# Reading a minibinder interface on NADH dehydrogenase subunit NDUFA2

The surface this binder covers is made of a helix and the edge of a neighboring β-sheet, with hydrophobic side chains between them and charged ones around the rim. It belongs to NADH dehydrogenase [ubiquinone] 1 alpha subcomplex subunit 2, an accessory subunit of mitochondrial complex I.

Target sequence: MASVARRFPQHLKELRIHLCQRSPASEGARDWVKTQYVDIKKANPRFPILIRECSGVQPKVYARYEFGQEASADMTGFTTKQVSETIQSLVAQQPK

Starting minibinder, 82 residues: GLVNEKAVAKLLERVRELYPDATPLSSEVVEDDDDSLVVDVKVGGRDLRYRLRRAKKSDPSLVYFVVVNVTDGGESFDVQVN

All structures and changes in binding here come from computation, not from measurement. Each variant is made from, and compared with, the best design so far, which I call the reference. Mutations are always on the binder.

## Strand 4 and the loop that follows it

D72E lengthens a loop aspartate that has no consistent contact with the target. Predicted binding after D72E is much weaker. The variant cannot be placed reliably on the target, and the contacts don't explain why. Aspartate often stabilizes turns, so the cause may lie within the binder.

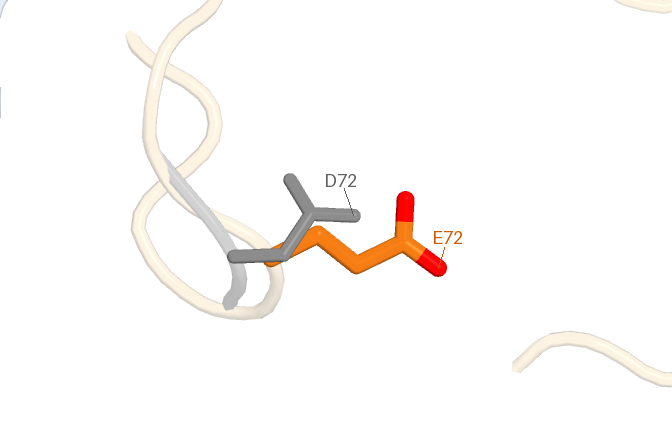
D72E overlaid on the reference pose, with the old side chain gray and the new one orange; target residues, blue in close-ups, are too distant to appear. These views use one predicted model apiece and draw its polar contacts as dashes; some don't hold up in repeat predictions, and the text doesn't count them.

E75D shortens a loop glutamate that forms a salt bridge with target Lys41 and rests against target Pro48. If E75D is introduced, the predicted verdict is impairment. Asp75 keeps both contacts and adds a hydrogen bond to the backbone of target Ile49, but the binder shifts. Perhaps accommodating the shorter side chain compromises the fit elsewhere.

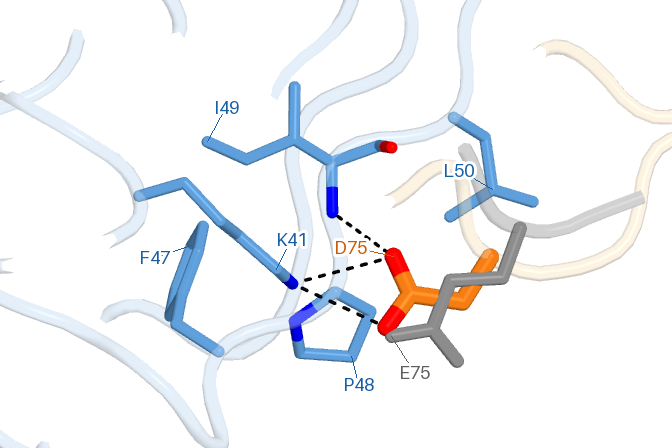
E75D with target Lys41, Pro48 and Ile49.

V68K puts a lysine on strand 4, where valine lies against target Ile51. In the prediction, this variant seems to bind far less strongly than the reference. No convincing bound arrangement emerges. A long, charged side chain is probably hard to fit over isoleucine, where it would shed water with little in return.

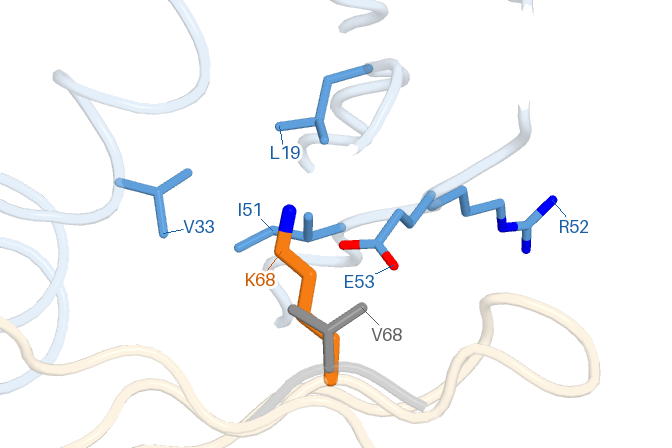
V68K overlaid on the reference pose, near target Val33, Ile51 and Glu53.

S76M replaces a loop serine nestled against target Tyr37 and Ile51. It hydrogen bonds with both, and its backbone pairs with that of target Ile49. Here's my read on the S76M prediction: probably a large loss in affinity. The complex becomes uncertain, plausibly because methionine is too bulky for a place where the backbones approach so closely.

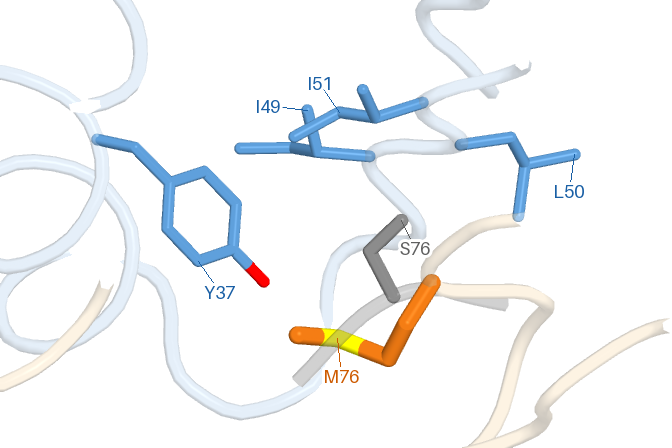
S76M with target Tyr37, Ile49, Leu50 and Ile51.

E75L swaps the glutamate beside target Lys41 and Pro48 for a hydrophobic residue. Computed binding after E75L is much weaker, with no dependable placement of the binder. Leucine offers neither charge nor side-chain hydrogen bonds, which may suit it poorly to a site bordered by lysine and exposed backbone.

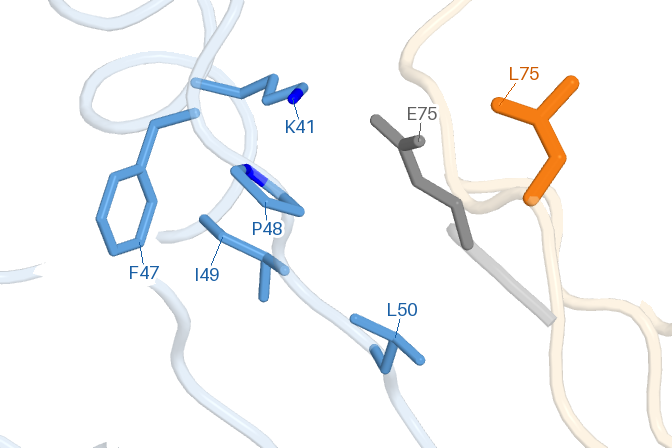
E75L overlaid on the reference pose, near target Lys41, Phe47 and Pro48.

G74M adds a side chain to a loop glycine that only grazes target Leu50. With G74M introduced, the expected result is severe impairment. The model finds no clear way to dock the variant. Glycine permits backbone angles that other residues resist, so I suspect a distorted loop, though crowding is also possible.

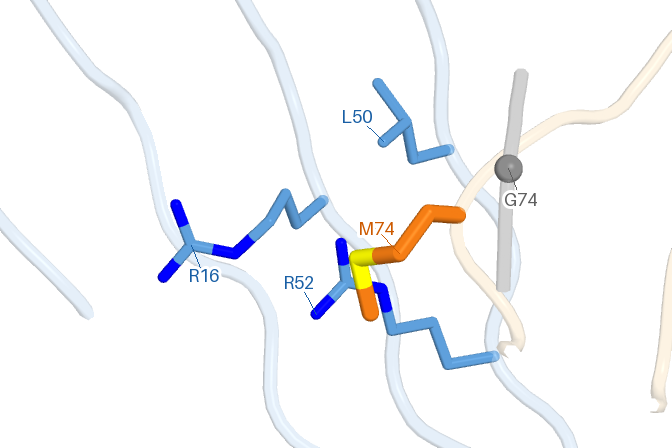
G74M overlaid on the reference pose, near target Arg16, Leu50 and Arg52.

V70K places a positive charge where a loop valine just brushes target Glu53. The modelled variant appears to bind far less strongly than the reference. Its position is too uncertain for contacts to explain the loss, but a nearby opposite charge evidently guarantees nothing.

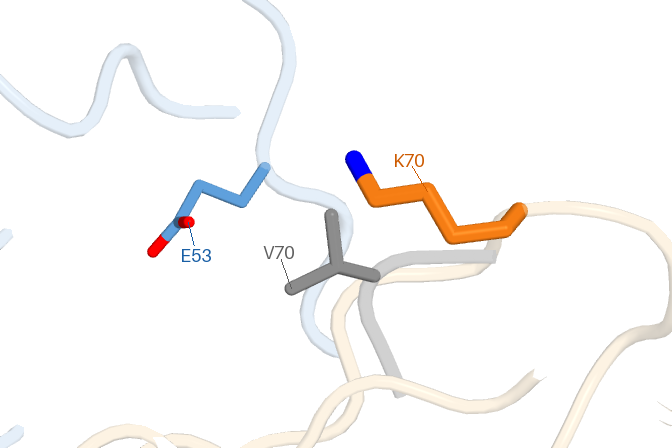
V70K overlaid on the reference pose, beside target Glu53.

## Strand 3 and its adjoining loop

K57S, still made on the starting design, trims a loop lysine that leans on target Val38 and forms a salt bridge with target Asp39. My read on K57S: probably a large gain in predicted affinity. Ser57 keeps the Val38 contact and gives up the salt bridge. Elsewhere, binder Ala55 settles against target Lys34, while binder Asp78 loses its salt bridge to target Lys42.

The smaller residue may let this stretch sit more comfortably on the helix. Exposed salt bridges are often worth little, since water already solvates both partners well. The K57S variant becomes the reference.

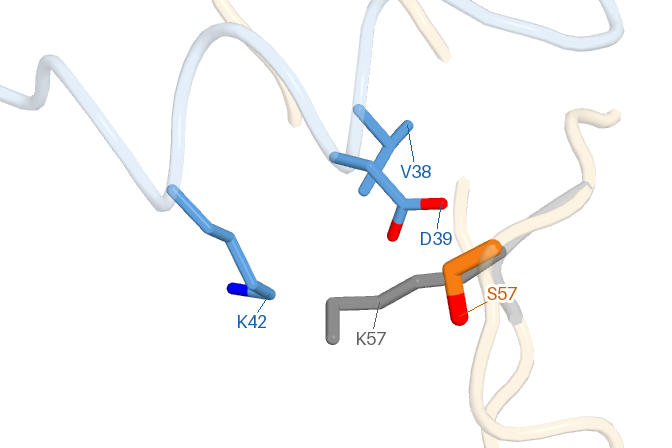
K57S with target Val38, Asp39 and Lys42.

R51K changes a strand 3 arginine that touches target Gln21 and forms a salt bridge with target Glu53. Binding after R51K is predicted to be much weaker. Although the charge is conserved, the binder no longer has a well-defined position. The site likely depends on arginine's reach and its flat guanidinium group, which can engage a carboxylate while lying against a neighbor.

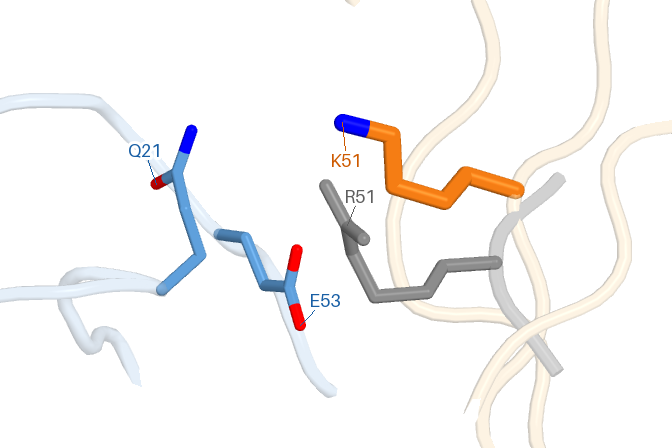
R51K with target Gln21 and Glu53.

## The patch around target Tyr37 and Ile51

V66A shrinks a strand 4 valine that sits on target Val33 and Tyr37. If V66A is introduced, the computed verdict is impairment. Ala66 still reaches Tyr37 but not Val33, and binder Ser57 loses touch with target Val38. Removing the methyl groups probably leaves this hydrophobic patch underfilled.

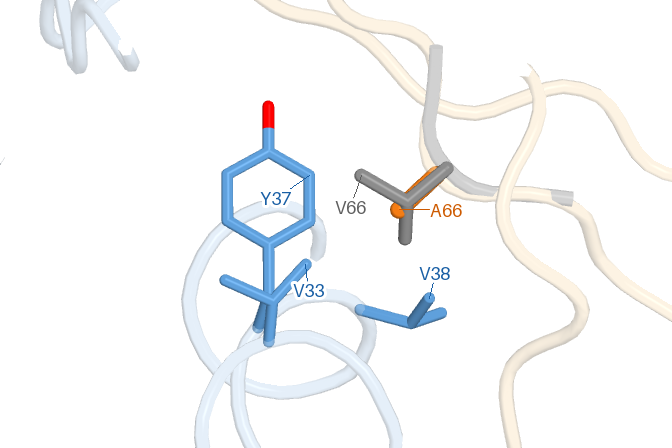
V66A with target Val33, Tyr37 and Val38.

V68Y puts an aromatic ring in place of the valine that, in this reference, contacts target Ile51 and Glu53. It seems from the prediction that the variant binds far less strongly. No trustworthy complex results. Taken with V68K, this suggests a space that fits a compact, β-branched residue and has little room for longer ones.

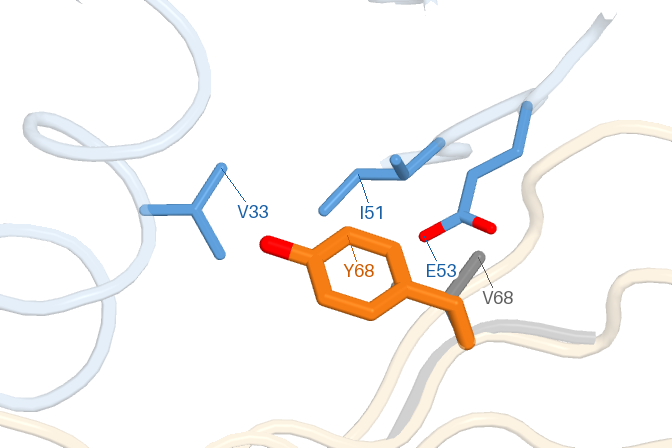
V68Y overlaid on the reference pose, near target Val33, Ile51 and Glu53.

S76P alters the serine tucked against target Tyr37 and Ile51, which now hydrogen bonds to Tyr37 and the backbone of target Ile49. My read on S76P: probably a large loss in computed affinity. The binding geometry is left unresolved. Proline has neither a backbone NH nor a hydroxyl, and it restricts the chain. Together with S76M, this points to a need for a small residue that can hydrogen bond.

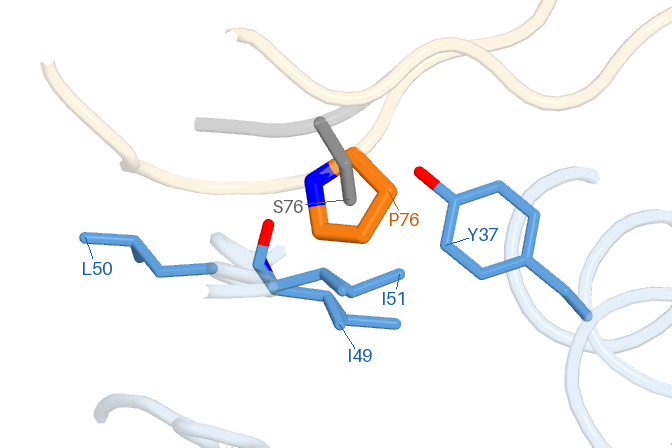
S76P overlaid on the reference pose, near target Tyr37, Ile49 and Ile51.

## The rim near target Arg30 and Glu53

R53K changes a strand 3 arginine that lies close to another positive charge, target Arg30. Modelled binding after R53K is much weaker. The binder moves, and Lys53 makes no lasting contact with the target. Lysine retains the positive charge while giving up arginine's broad, flat end, which may have helped seat the strand.

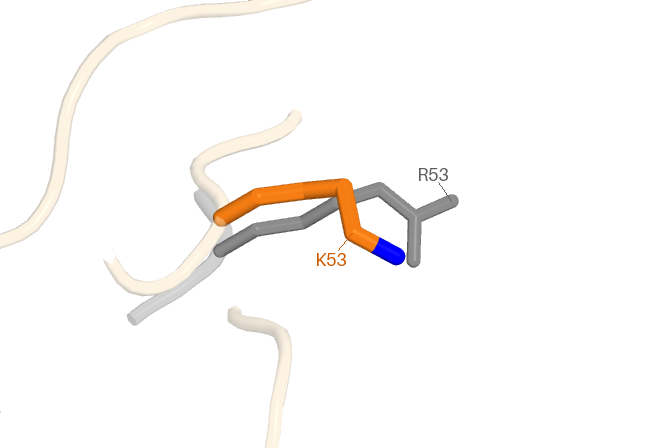
R53K with the reference binder overlaid on the variant's pose and no target residue near enough to draw.

V70M offers a longer nonpolar side chain where valine skims target Glu53. With V70M introduced, the predicted verdict is essentially no change. Met70 finds no stable partner, although binder Glu75 now touches target Leu50 and binder Asp78 touches target Tyr37. Methionine seems merely tolerated, and the reference keeps valine.

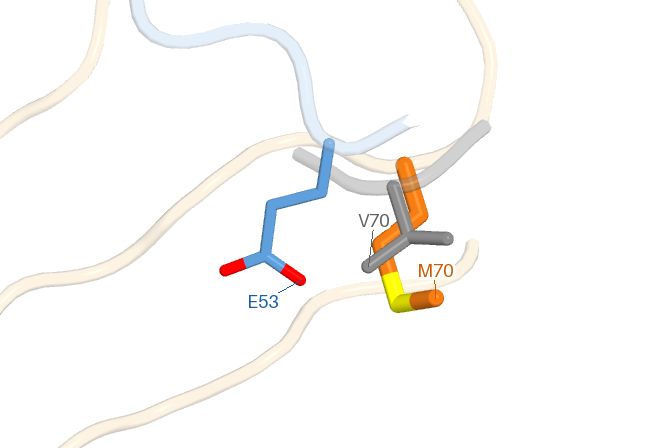
V70M with target Glu53.

R53Y replaces the arginine near target Arg30 with a neutral aromatic residue. This variant appears, as modelled, to bind more strongly than the reference. Tyr53 lies against target Arg30, Val33 and Lys34, and binder Asp78 gains contact with target Tyr37. The likely benefit is relief of charge repulsion, plus a ring that covers valine and the aliphatic stems of the basic residues. Lysine provides neither. R53Y is carried forward alongside K57S.

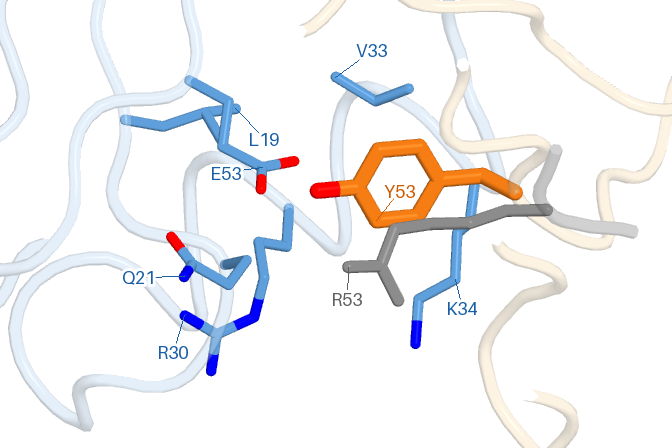
R53Y with target Arg30, Val33, Lys34 and their neighbors.

V70N puts a polar amide in place of the valine, which in the new reference rests on target Glu53. Here's my read on V70N: probably a loss in predicted affinity. Asn70 hydrogen bonds to both the backbone and side chain of Glu53, while binder Glu75 loses its salt bridge with target Lys41. The new bonds may not repay the cost of displacing water. A preference for nonpolar residues here would fit the lysine, methionine and asparagine results alike.

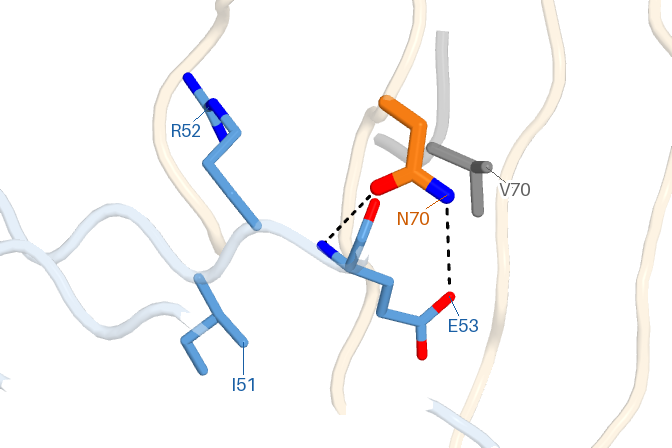
V70N with target Ile51, Arg52 and Glu53.

## The loops beside the target helix

K56Q removes the charge from a loop lysine whose backbone hydrogen bonds to the backbone of target Lys34. Binding after K56Q is expected to be much weaker. The binder changes position, leaving Gln56 in only glancing contact with target Lys41 and Pro45, and the salt bridge from binder Glu75 to Lys41 disappears. Glutamine could make the same backbone bond, so the original contact doesn't explain why lysine matters.

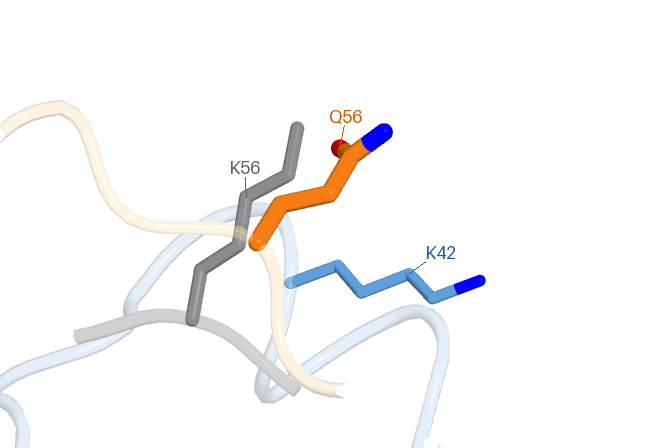
K56Q near target Lys42, with the reference binder overlaid on the variant's pose.

E75D is now made on the reference carrying K57S and R53Y, where Glu75 still pairs with target Lys41 and touches target Pro48. If E75D is introduced here, the computed verdict is no real change. Asp75 keeps the Pro48 contact and trades the salt bridge for a hydrogen bond to the backbone of target Ile49, which may compensate. The same mutation is unfavorable in the starting design, so its effect appears to depend on the rest of the interface. The reference keeps glutamate.

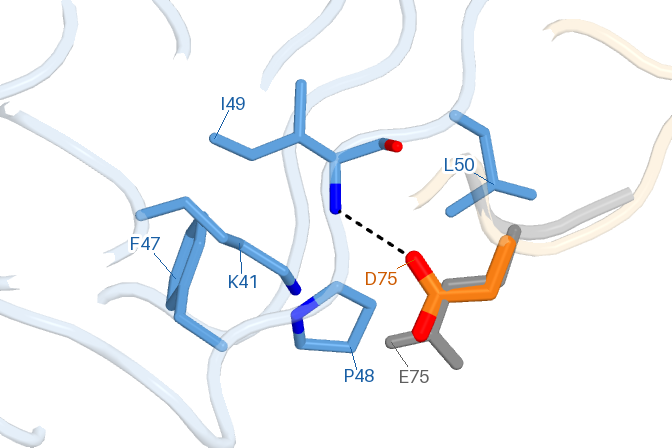
E75D with target Lys41, Phe47, Pro48, Ile49 and Leu50.

## The interface as a whole

The best design in the series carries K57S and R53Y. Its predicted binding is far better than that of the start, and its interface is modelled with confidence.

Final sequence: GLVNEKAVAKLLERVRELYPDATPLSSEVVEDDDDSLVVDVKVGGRDLRYRLYRAKSSDPSLVYFVVVNVTDGGESFDVQVN

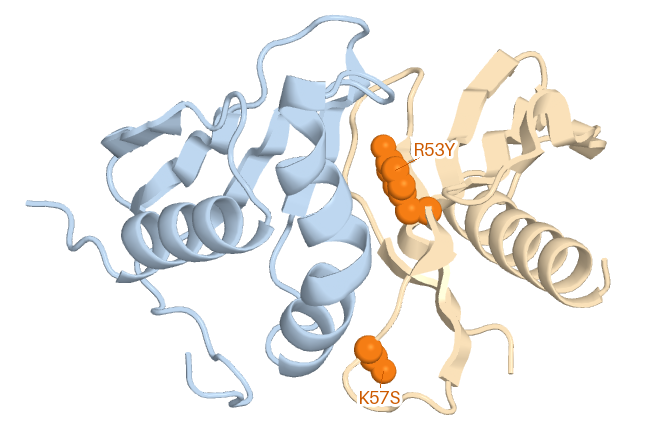
The final complex, with the target pale blue, the binder pale orange and the side chains changed by K57S and R53Y as orange spheres.

At the center, the predictions favor compact hydrophobic residues: binder Val66 over target Val33 and Tyr37, and binder Val68 over target Ile51. Alanine seems too small at 66, and lysine and tyrosine too large at 68. Along the target's sheet edge, they favor a small, hydrogen-bonding Ser76, with an acidic residue at binder position 75 near target Lys41. Methionine or proline at 76 and leucine at 75 are best avoided.

Near target Glu53, the preference is for arginine at binder position 51 and a nonpolar residue at 70. Against the helix, it is for a neutral aromatic at 53, rather than a positive charge facing target Arg30, and a small serine at 57 beside target Val38. Binder Asp35, Ser58, Tyr64 and Asp78 also contact the helix, but no variant tests them.

The predictions also favor keeping binder Lys56, Asp72 and Gly74, whose importance is hard to see from contacts alone. On this surface, avoid assuming that a swap is harmless because it conserves charge, or that an extra hydrogen bond or salt bridge will outweigh a good fit.